# Shaping a nanobody against an antibiotic biosynthesis monooxygenase

A histidine, in a loop just ahead of a helical proline, marks this site on an antibiotic biosynthesis monooxygenase from Planctomycetaceae. The binder is a nanobody, numbered sequentially along its chain rather than by an antibody scheme. All structures and binding outcomes here are computed, not measured.

Target (possibly a single domain): MALSELHPLAQEVSAQLGDHQGEFHMLVRFQVRNEHGPQLLNAFKTPITETRKEEGNIGYRVVQLATSQETFVVLEHWRNLAALDSHLKQPYLATLLDNLEPILTEPPAVDVFIEK

Starting nanobody: QVQLQESGGGLVQAGGSLRLSCAASGNRFPPFLMGWYRQAPGKERELVASILSSGVAVYADSVKGRFTISRDNAKNTVYLQMNSLKPEDTAVYYCAAQTYFTIFNSGLSVDGIAYWGQGTQVTVSS

The predicted pose of the binder on its target:
């Protein structure tokens, strides 16, 4: 698949992966004010359930930083880049981001990791 | 909520150069994606180049090696350096943007772009 055909977030992940093929992990960090933690968690209920049903998803978990109620991270594990690209094009992600937009205090941050 | 203002278009002879600029405003966070699309008379609007906030860039095949996209995140501005211009590059050039919240559904497709500038005319004479 040509780079221009990938979802922009998959383009970003592709750049971080370089020549790596196969499985990878992602950490996607979200920042909210303390009072918005429950709202963030509620917004993730459907995406968690639906993402775990995707053929290419190996893992998908929302966790909170133990030392701060304002920091949440989605721990994602994907079979390959094509699986992530397919996931990013699902309508429940658009709904998720619509719900998160009013409560985020920083842009989402994405880090990509390769299993050692 | 994101407003885009293009500048730098004009008339130039074939083989010449132009530099387009587009400034974004009204956004809470720097746009995740900024880019340039163009529309020639009687044709559909098409991607020319896009660039992510990280610097990852994509180019249409027809402009590779001649055009360079860059951005200055501190100024909320994207640039398109157009060299070796051809009459076929004549079009209205539109600045485009997507936020971290609007990029879902369509990637770089014209139908999925959330924010457009008003366009700037580039005319390349023989």
């Amino acid at each position: 698949m040509a780079l221009s055909e990938l979802h922009p977030l998959a383009q970003e992940v592709s750049a971080q992966l370089g020549d790596h093929q196969g499985e990878f992990h992602m950490l996607v960090r979200f920042q909210v004010r303390n009072e918005h933690g429950p709202q963030l968690l509620n917004a993730f209920k459907t995406p968690i359930t639906e993402t775990r049903k995707e053929e290419g998803n190996i893992g998908y978990r929302v966790v909170q930083l133990a030392t701060s109620q304002e920091t949440f991270v989605v721990l994602e594990h994907w079979r390959n880049l094509a699986a992530l690209d397919s996931h990013l094009k699902q309508p429940y992600l658009a709904t998720l981001l619509d719900n998160l937009e009013p409560i985020l205090t920083e842009p989402p941050a994405v880090d990509v990791f390769i299993e050692k | 909520q994101v407003q885009l203002q293009e500048s730098g278009g004009g008339l130039v002879q074939a083989g010449g150069s132009l530099r387009l600029s587009c400034a974004a405003s009204g956004n809470r966070f720097p746009p995740f994606l900024m880019g340039w699309y163009r529309q020639a008379p009687g044709k559909e609007r098409e991607l020319v180049a896009s660039i992510l906030s990280s610097g990852v860039a994509v180019y249409a095949d027809s402009v590779k090696g001649r055009f360079t996209i860059s951005r200055d995140n501190a100024k909320n501005t994207v640039y398109l350096q157009m060299n070796s211009l051809k009459p076929e590059d004549t079009a209205v050039y539109y600045c485009a943007a997507q936020t971290y919240f609007t990029i879902f559904n369509s990637g770089l497709s014209v139908d999925g772009i959330a924010y457009w500038g008003q366009g700037t005319q580039v005319t390349v004479s023989s």

Each step mutates the template, the best design so far, and is compared with it. Mutations are carried forward only when they improve on it.

## Step 1: F29R+L52N

Binder Phe29, in CDR1, lies against target Thr105, Glu106 and Pro107; Leu52, in CDR2, meets target Pro8 and Glu12. Does F29R+L52N leave binding intact?

Prediction: No, it severely impairs binding. No reliable pose emerges, so the new contacts are unknown. Replacing two hydrophobic side chains with polar ones probably removes useful packing.

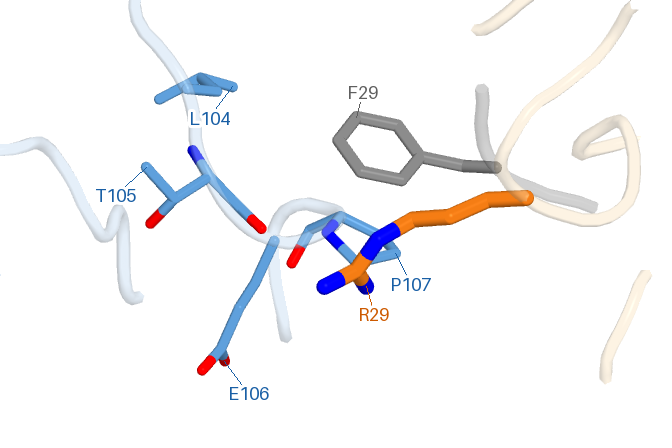
F29R, laid onto the template's pose near target Thr105, Glu106 and Pro107, with the old side chain gray, the new one orange and target residues blue. Each close-up shows one of several predicted models, with close polar atoms joined by dashes; only those that persist from model to model count as bonds in the text.

## Step 2: F29L+G107A

Binder Phe29 covers the target's Thr105–Pro107 loop, while Gly107, in CDR3, grazes target Pro8. If the binder carried F29L+G107A, would its binding get stronger?

Prediction: No, it would weaken instead. Leu29 keeps target Glu106 and Pro107 but loses Thr105, and Ala107 makes no lasting contact. Reduced coverage of the loop may be responsible, though either mutation could contribute.

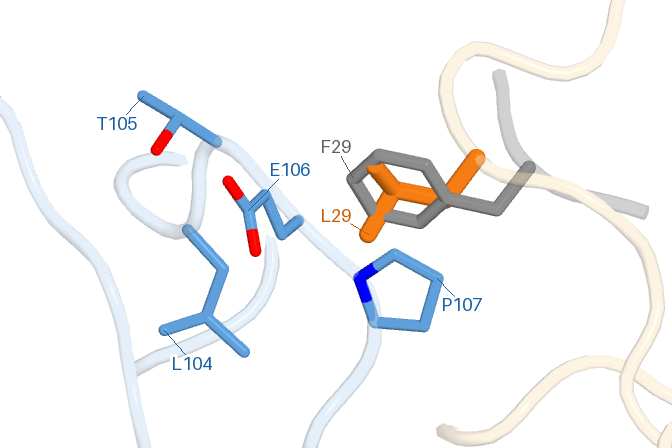
F29L beside target Leu104 through Pro107.

## Step 3: T102S+N105H

In the binder's CDR3, Thr102 has no steady partner and Asn105 only brushes target Ala94. Will T102S+N105H let the binder engage the target more strongly?

Prediction: Yes, more strongly, and this variant becomes the template. His105 rests on target Ala94 and hydrogen-bonds to Asp98, while Ser102 stays uninvolved. The new bond is a plausible cause, but the pairing prevents separate credit.

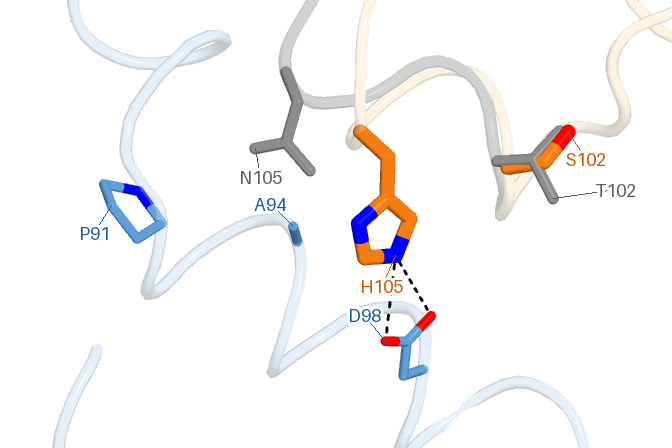
N105H and T102S with target Pro91, Ala94 and Asp98.

## Step 4: S54R+Y100R

Binder Ser54, in CDR2, hydrogen-bonds to target Glu12; Tyr100, in CDR3, lies on target Pro107 and Pro108. Claim: the S54R+Y100R variant binds better than the template. Agree or disagree?

Prediction: Disagree; it binds far worse. Arg54 touches target Glu12 and bonds to Val110's backbone, and Arg100 forms a salt bridge with target Asp98. Despite other gains nearby, binder Leu33 and Ile103 lose packing around target Pro8. The new polar links apparently cannot repay the disruption.

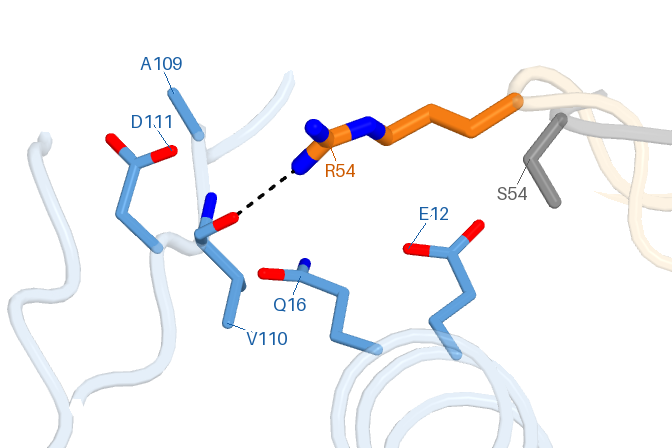
S54R with target Glu12, Gln16 and Val110.

## Step 5: F29L+L108I

Binder Phe29 spans target Thr105 through Pro107, and Leu108, in CDR3, sits against target Ser4. Does binding survive F29L+L108I intact?

Prediction: No, it weakens sharply. Leu29 again misses target Thr105, and Ile108 only skims target Ser4 and Pro8. Two separate patches appear to loosen at once, with isoleucine's branch near the backbone perhaps fitting poorly.

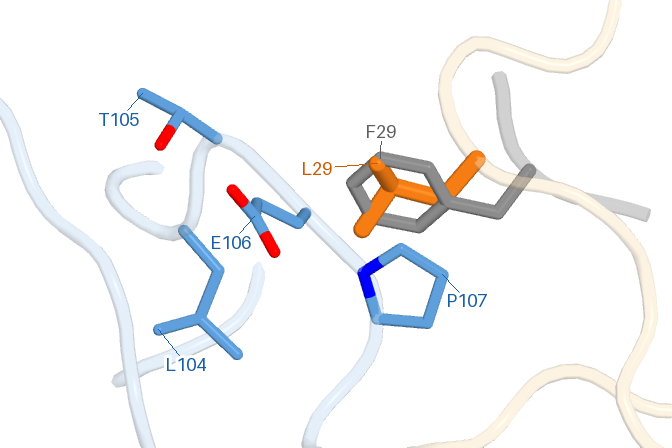
F29L next to target Thr105, Glu106 and Pro107.

## Step 6: A57Y+V58L

In the binder's CDR2, Ala57 grazes target Leu3, while Val58 contacts target Leu3 and Ser4. Does A57Y+V58L leave binding intact?

Prediction: Yes, essentially untouched, so the template stays. Leu58 keeps both partners and Tyr57 finds none. This edge seems to tolerate extra bulk without rewarding it.

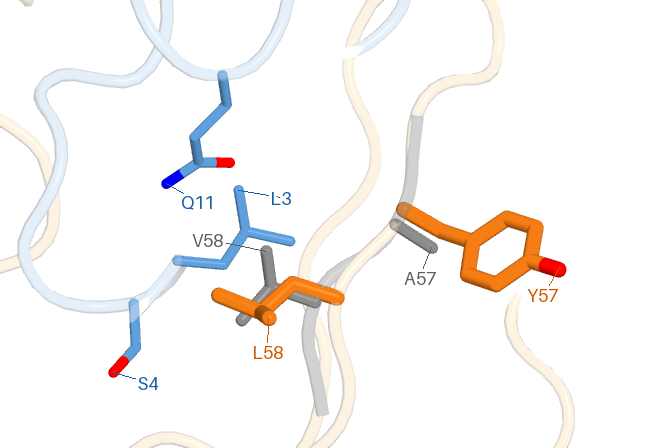
V58L and A57Y with target Leu3, Ser4 and Gln11.

## Step 7: R28E+S54E

Binder Arg28, in CDR1, hydrogen-bonds to the backbone of target Glu101 and Leu104, and Ser54 bonds to target Glu12. If the binder carried R28E+S54E, would its binding get stronger?

Prediction: No, it would weaken greatly. Glu28 has no stable partner, Glu54 meets target Glu12 through packing and a backbone bond, and binder Leu33 leaves target Pro8. Glutamate cannot replace arginine as a donor to backbone carbonyls, and both new charges are probably repelled by target glutamates.

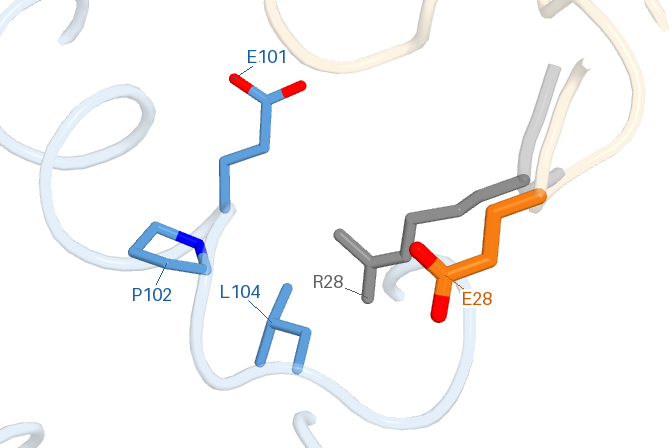
R28E with target Glu101, Pro102 and Leu104.

## Step 8: S54L+F104W

Binder Ser54 bonds to target Glu12, while Phe104, in CDR3, nestles among target His7, Leu88, Leu93, Ala94 and Leu97. Will S54L+F104W let the binder engage the target more strongly?

Prediction: No, less strongly. Trp104 keeps those neighbors and adds target Leu9; Leu54 touches target Glu12 and bonds to it through backbone. Binder Val58 slips off target Ser4. Crowding in the pocket or loss of serine's hydroxyl could outweigh the added contacts.

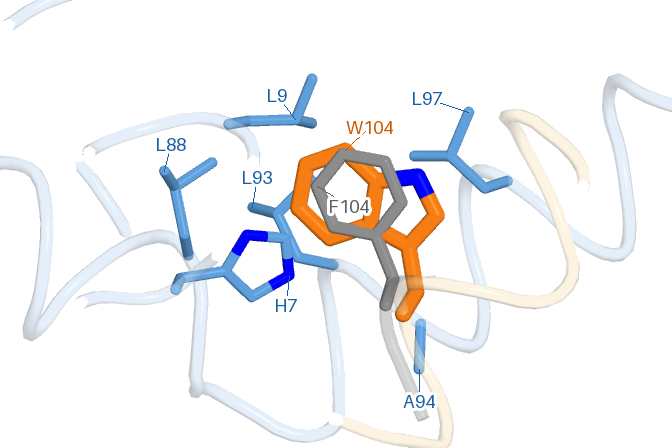
F104W among target His7, Leu9, Leu88, Leu93, Ala94 and Leu97.

## Step 9: F29L+Y100L

Binder Phe29 and Tyr100 share target Pro107, the first also touching Thr105 and Glu106, the second Pro108. Claim: the F29L+Y100L variant binds better than the template. Agree or disagree?

Prediction: Disagree; it binds much worse. Leu29 shifts to target Leu104, Thr105 and Glu106, and Leu100 meets target Leu97 and Pro108. Binder Leu33 and Leu52 lose target Pro8, and Val58 loses target Leu3. Removing both rings seems to reseat the nanobody unfavorably.

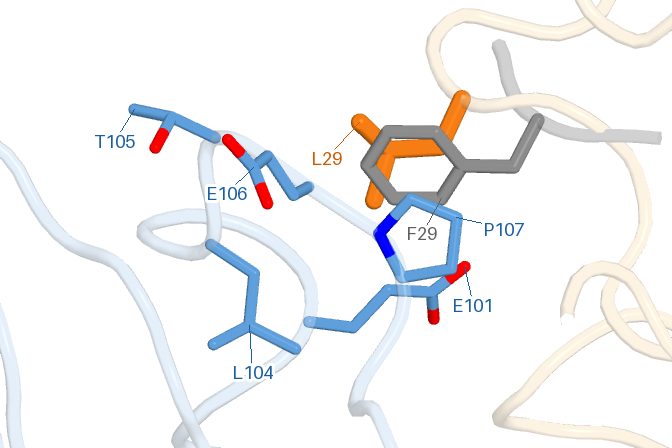
F29L with target Glu101 and Leu104 through Pro107.

## Step 10: F29L

Binder Phe29 stretches across target Thr105, Glu106 and Pro107. Does binding survive F29L alone intact?

Prediction: No, it weakens. Leu29 holds only target Glu106, suggesting that a broad ring covers this loop better. The larger predicted losses in steps 5 and 9 imply that L108I and Y100L add harm alongside it.

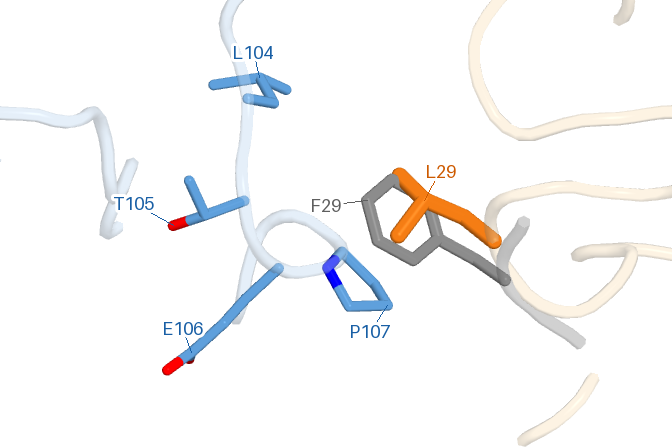
F29L alongside target Thr105, Glu106 and Pro107.

## Step 11: H105Y

Binder His105 touches target Ala94 and hydrogen-bonds to Asp98. Does H105Y leave binding intact?

Prediction: No, it impairs binding. Tyr105 abandons both partners and merely brushes target His7. Histidine seems to place a donor at the right distance from the aspartate, which neither longer tyrosine nor the original asparagine manages.

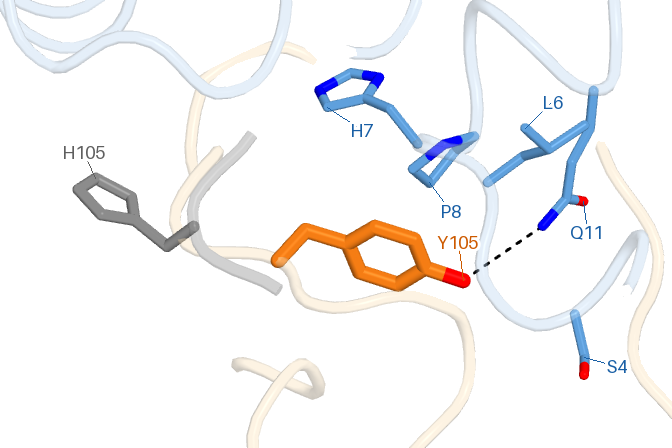
H105Y near target Ser4, His7 and Pro8, with the old binder laid onto the new pose.

## Step 12: Y100F

Binder Tyr100 rests against target Pro107 and Pro108. If the binder carried Y100F, would its binding get stronger?

Prediction: Yes, it would get stronger, and Y100F joins the template. Phe100 leaves target Pro107, keeps Pro108 and reaches Leu9, Leu97 and Val110. Without its hydroxyl, the ring can probably settle into this hydrophobic hollow without burying a polar group.

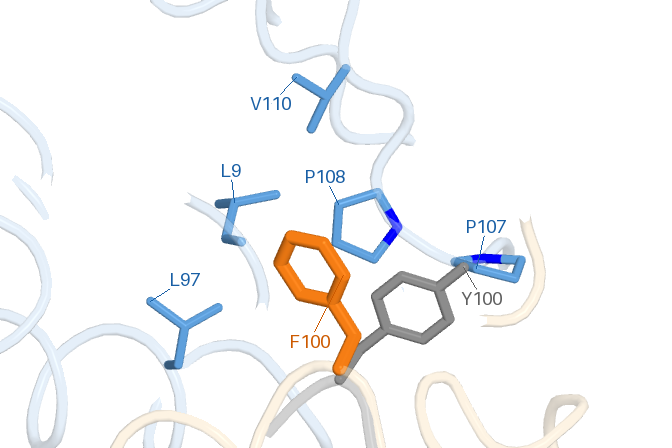
Y100F with target Leu9, Leu97, Pro107, Pro108 and Val110.

## Step 13: S54D+T99V

Binder Ser54 hydrogen-bonds to target Glu12; Thr99, in CDR3, has no regular target contact. Will S54D+T99V let the binder engage the target more strongly?

Prediction: No, far less strongly. The variant has no trustworthy pose. Aspartate would trade a hydrogen-bond donor for a negative charge beside target Glu12, a likely penalty, although T99V may also disturb CDR3.

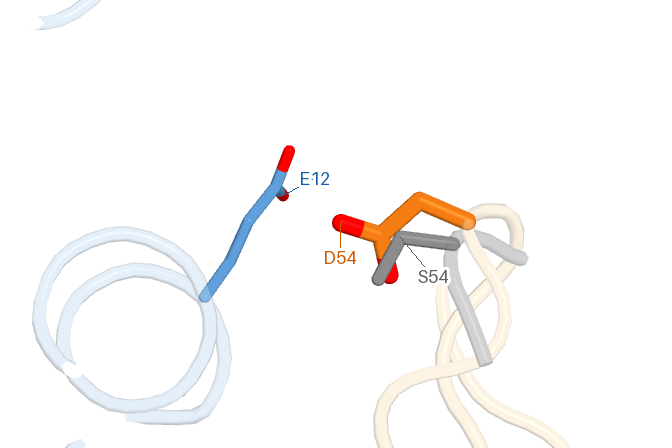
S54D near target Glu12.

## Step 14: F100I+F101V

In the binder's CDR3, Phe100 contacts target Leu9, Leu97, Pro108 and Val110, while Phe101 contacts target Leu97, Glu101, Leu104 and Pro108. Claim: the F100I+F101V variant binds better than the template. Agree or disagree?

Prediction: Disagree; it binds far worse. Ile100 retains only target Pro108, and Val101 touches target Leu97, Asp98 and Glu101. Binder Arg28 gains a salt bridge to target Glu101, but the smaller side chains probably leave too much of the hydrophobic surface unfilled.

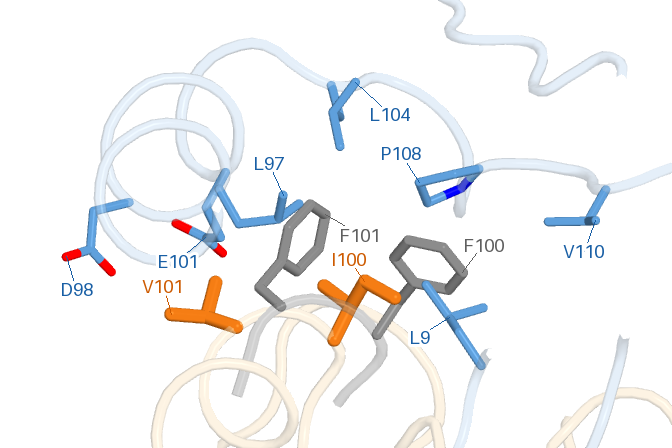
F100I and F101V with target Leu9, Leu97, Glu101, Leu104, Pro108 and Val110.

## Step 15: F104Y

Binder Phe104 occupies the pocket lined by target His7, Leu88, Leu93, Ala94 and Leu97. Does binding survive F104Y intact?

Prediction: No, it weakens. Tyr104 has the same neighbors, so the contacts do not explain the loss. A snug, mostly nonpolar pocket may accommodate a hydroxyl poorly, which would also fit the earlier result with bulkier tryptophan.

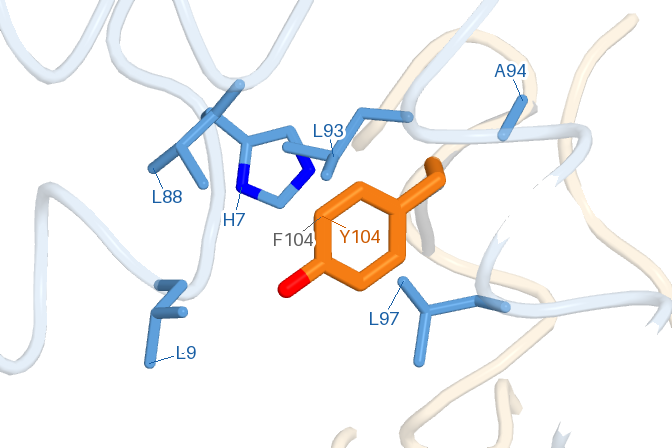
F104Y among target His7, Leu88, Leu93, Ala94 and Leu97.

## Step 16: S53L+S106G

Neither binder Ser53, in CDR2, nor Ser106, in CDR3, touches the target consistently. Does S53L+S106G leave binding intact?

Prediction: Yes, and it improves it, so both mutations enter the template. Leu53 and Gly106 also lack steady partners, leaving the gain unexplained by contacts. Either might help its loop adopt a suitable shape.

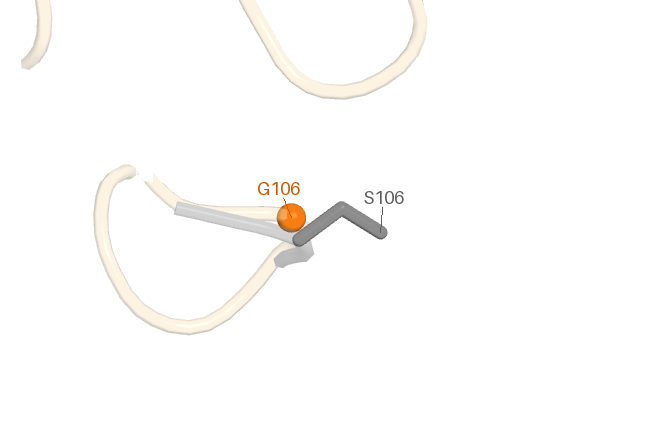
S106G, with no target residue close enough to draw.

## Step 17: F101W

Binder Phe101 lies against target Leu97, Glu101 and Leu104. If the binder carried F101W, would its binding get stronger?

Prediction: No, it would weaken instead. Trp101 reaches the same residues, while binder His105 loses its packing against target Asp98. The larger ring may nudge CDR3 without gaining anything.

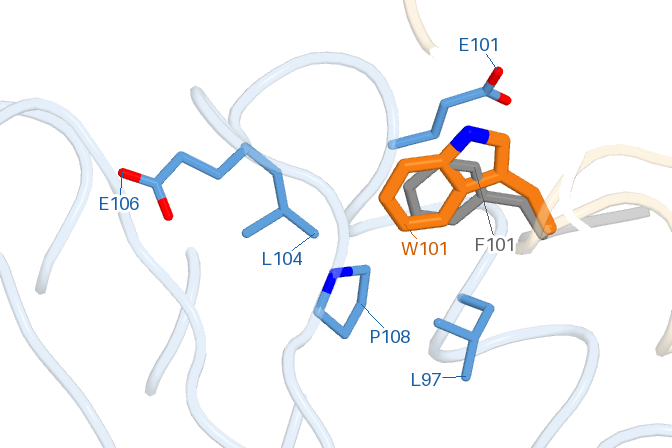
F101W with target Leu97, Glu101, Leu104 and Pro108.

## What this target wants

The best design comes from step 16 and carries S53L+Y100F+T102S+N105H+S106G. Its modelled interface is confident, and its predicted binding is far better than the starting nanobody's.

Final nanobody: QVQLQESGGGLVQAGGSLRLSCAASGNRFPPFLMGWYRQAPGKERELVASILLSGVAVYADSVKGRFTISRDNAKNTVYLQMNSLKPEDTAVYYCAAQTFFSIFHGGLSVDGIAYWGQGTQVTVSS

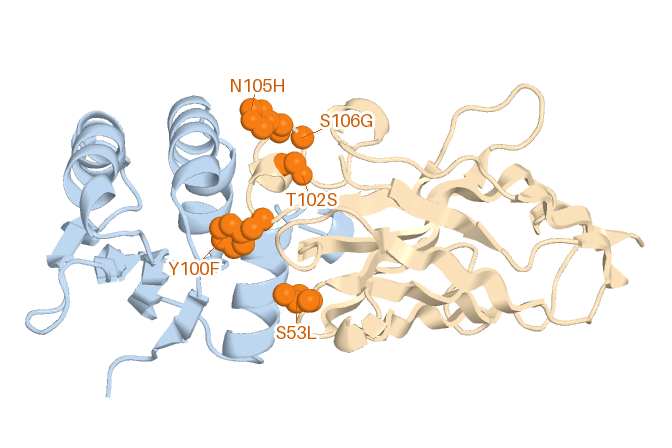
The final complex, with the target pale blue, the binder pale orange and side chains that differ from the start as orange spheres.

The predictions favor phenylalanine at binder positions 100, 101 and 104, filling the hydrophobic surface around target Leu97, and at 29, covering the loop around target Pro107. Binder Ile103 holds target His7 and Pro8, helped at Pro8 by binder Phe32, Leu33 and Leu52, while binder Leu108 meets target Ser4.

Around this core, they favor well-placed hydrogen-bond donors: binder His105 for target Asp98 and, on evidence from paired mutations only, Ser54 for target Glu12 and Arg28 for the backbone of target Glu101 and Leu104.

They argue against shrinking the four rings, adding a hydroxyl at binder position 100 or 104, enlarging 101 or 104, and placing acids opposite the target's glutamates. Here, an extra contact or salt bridge appears to be worth less than a core that fits.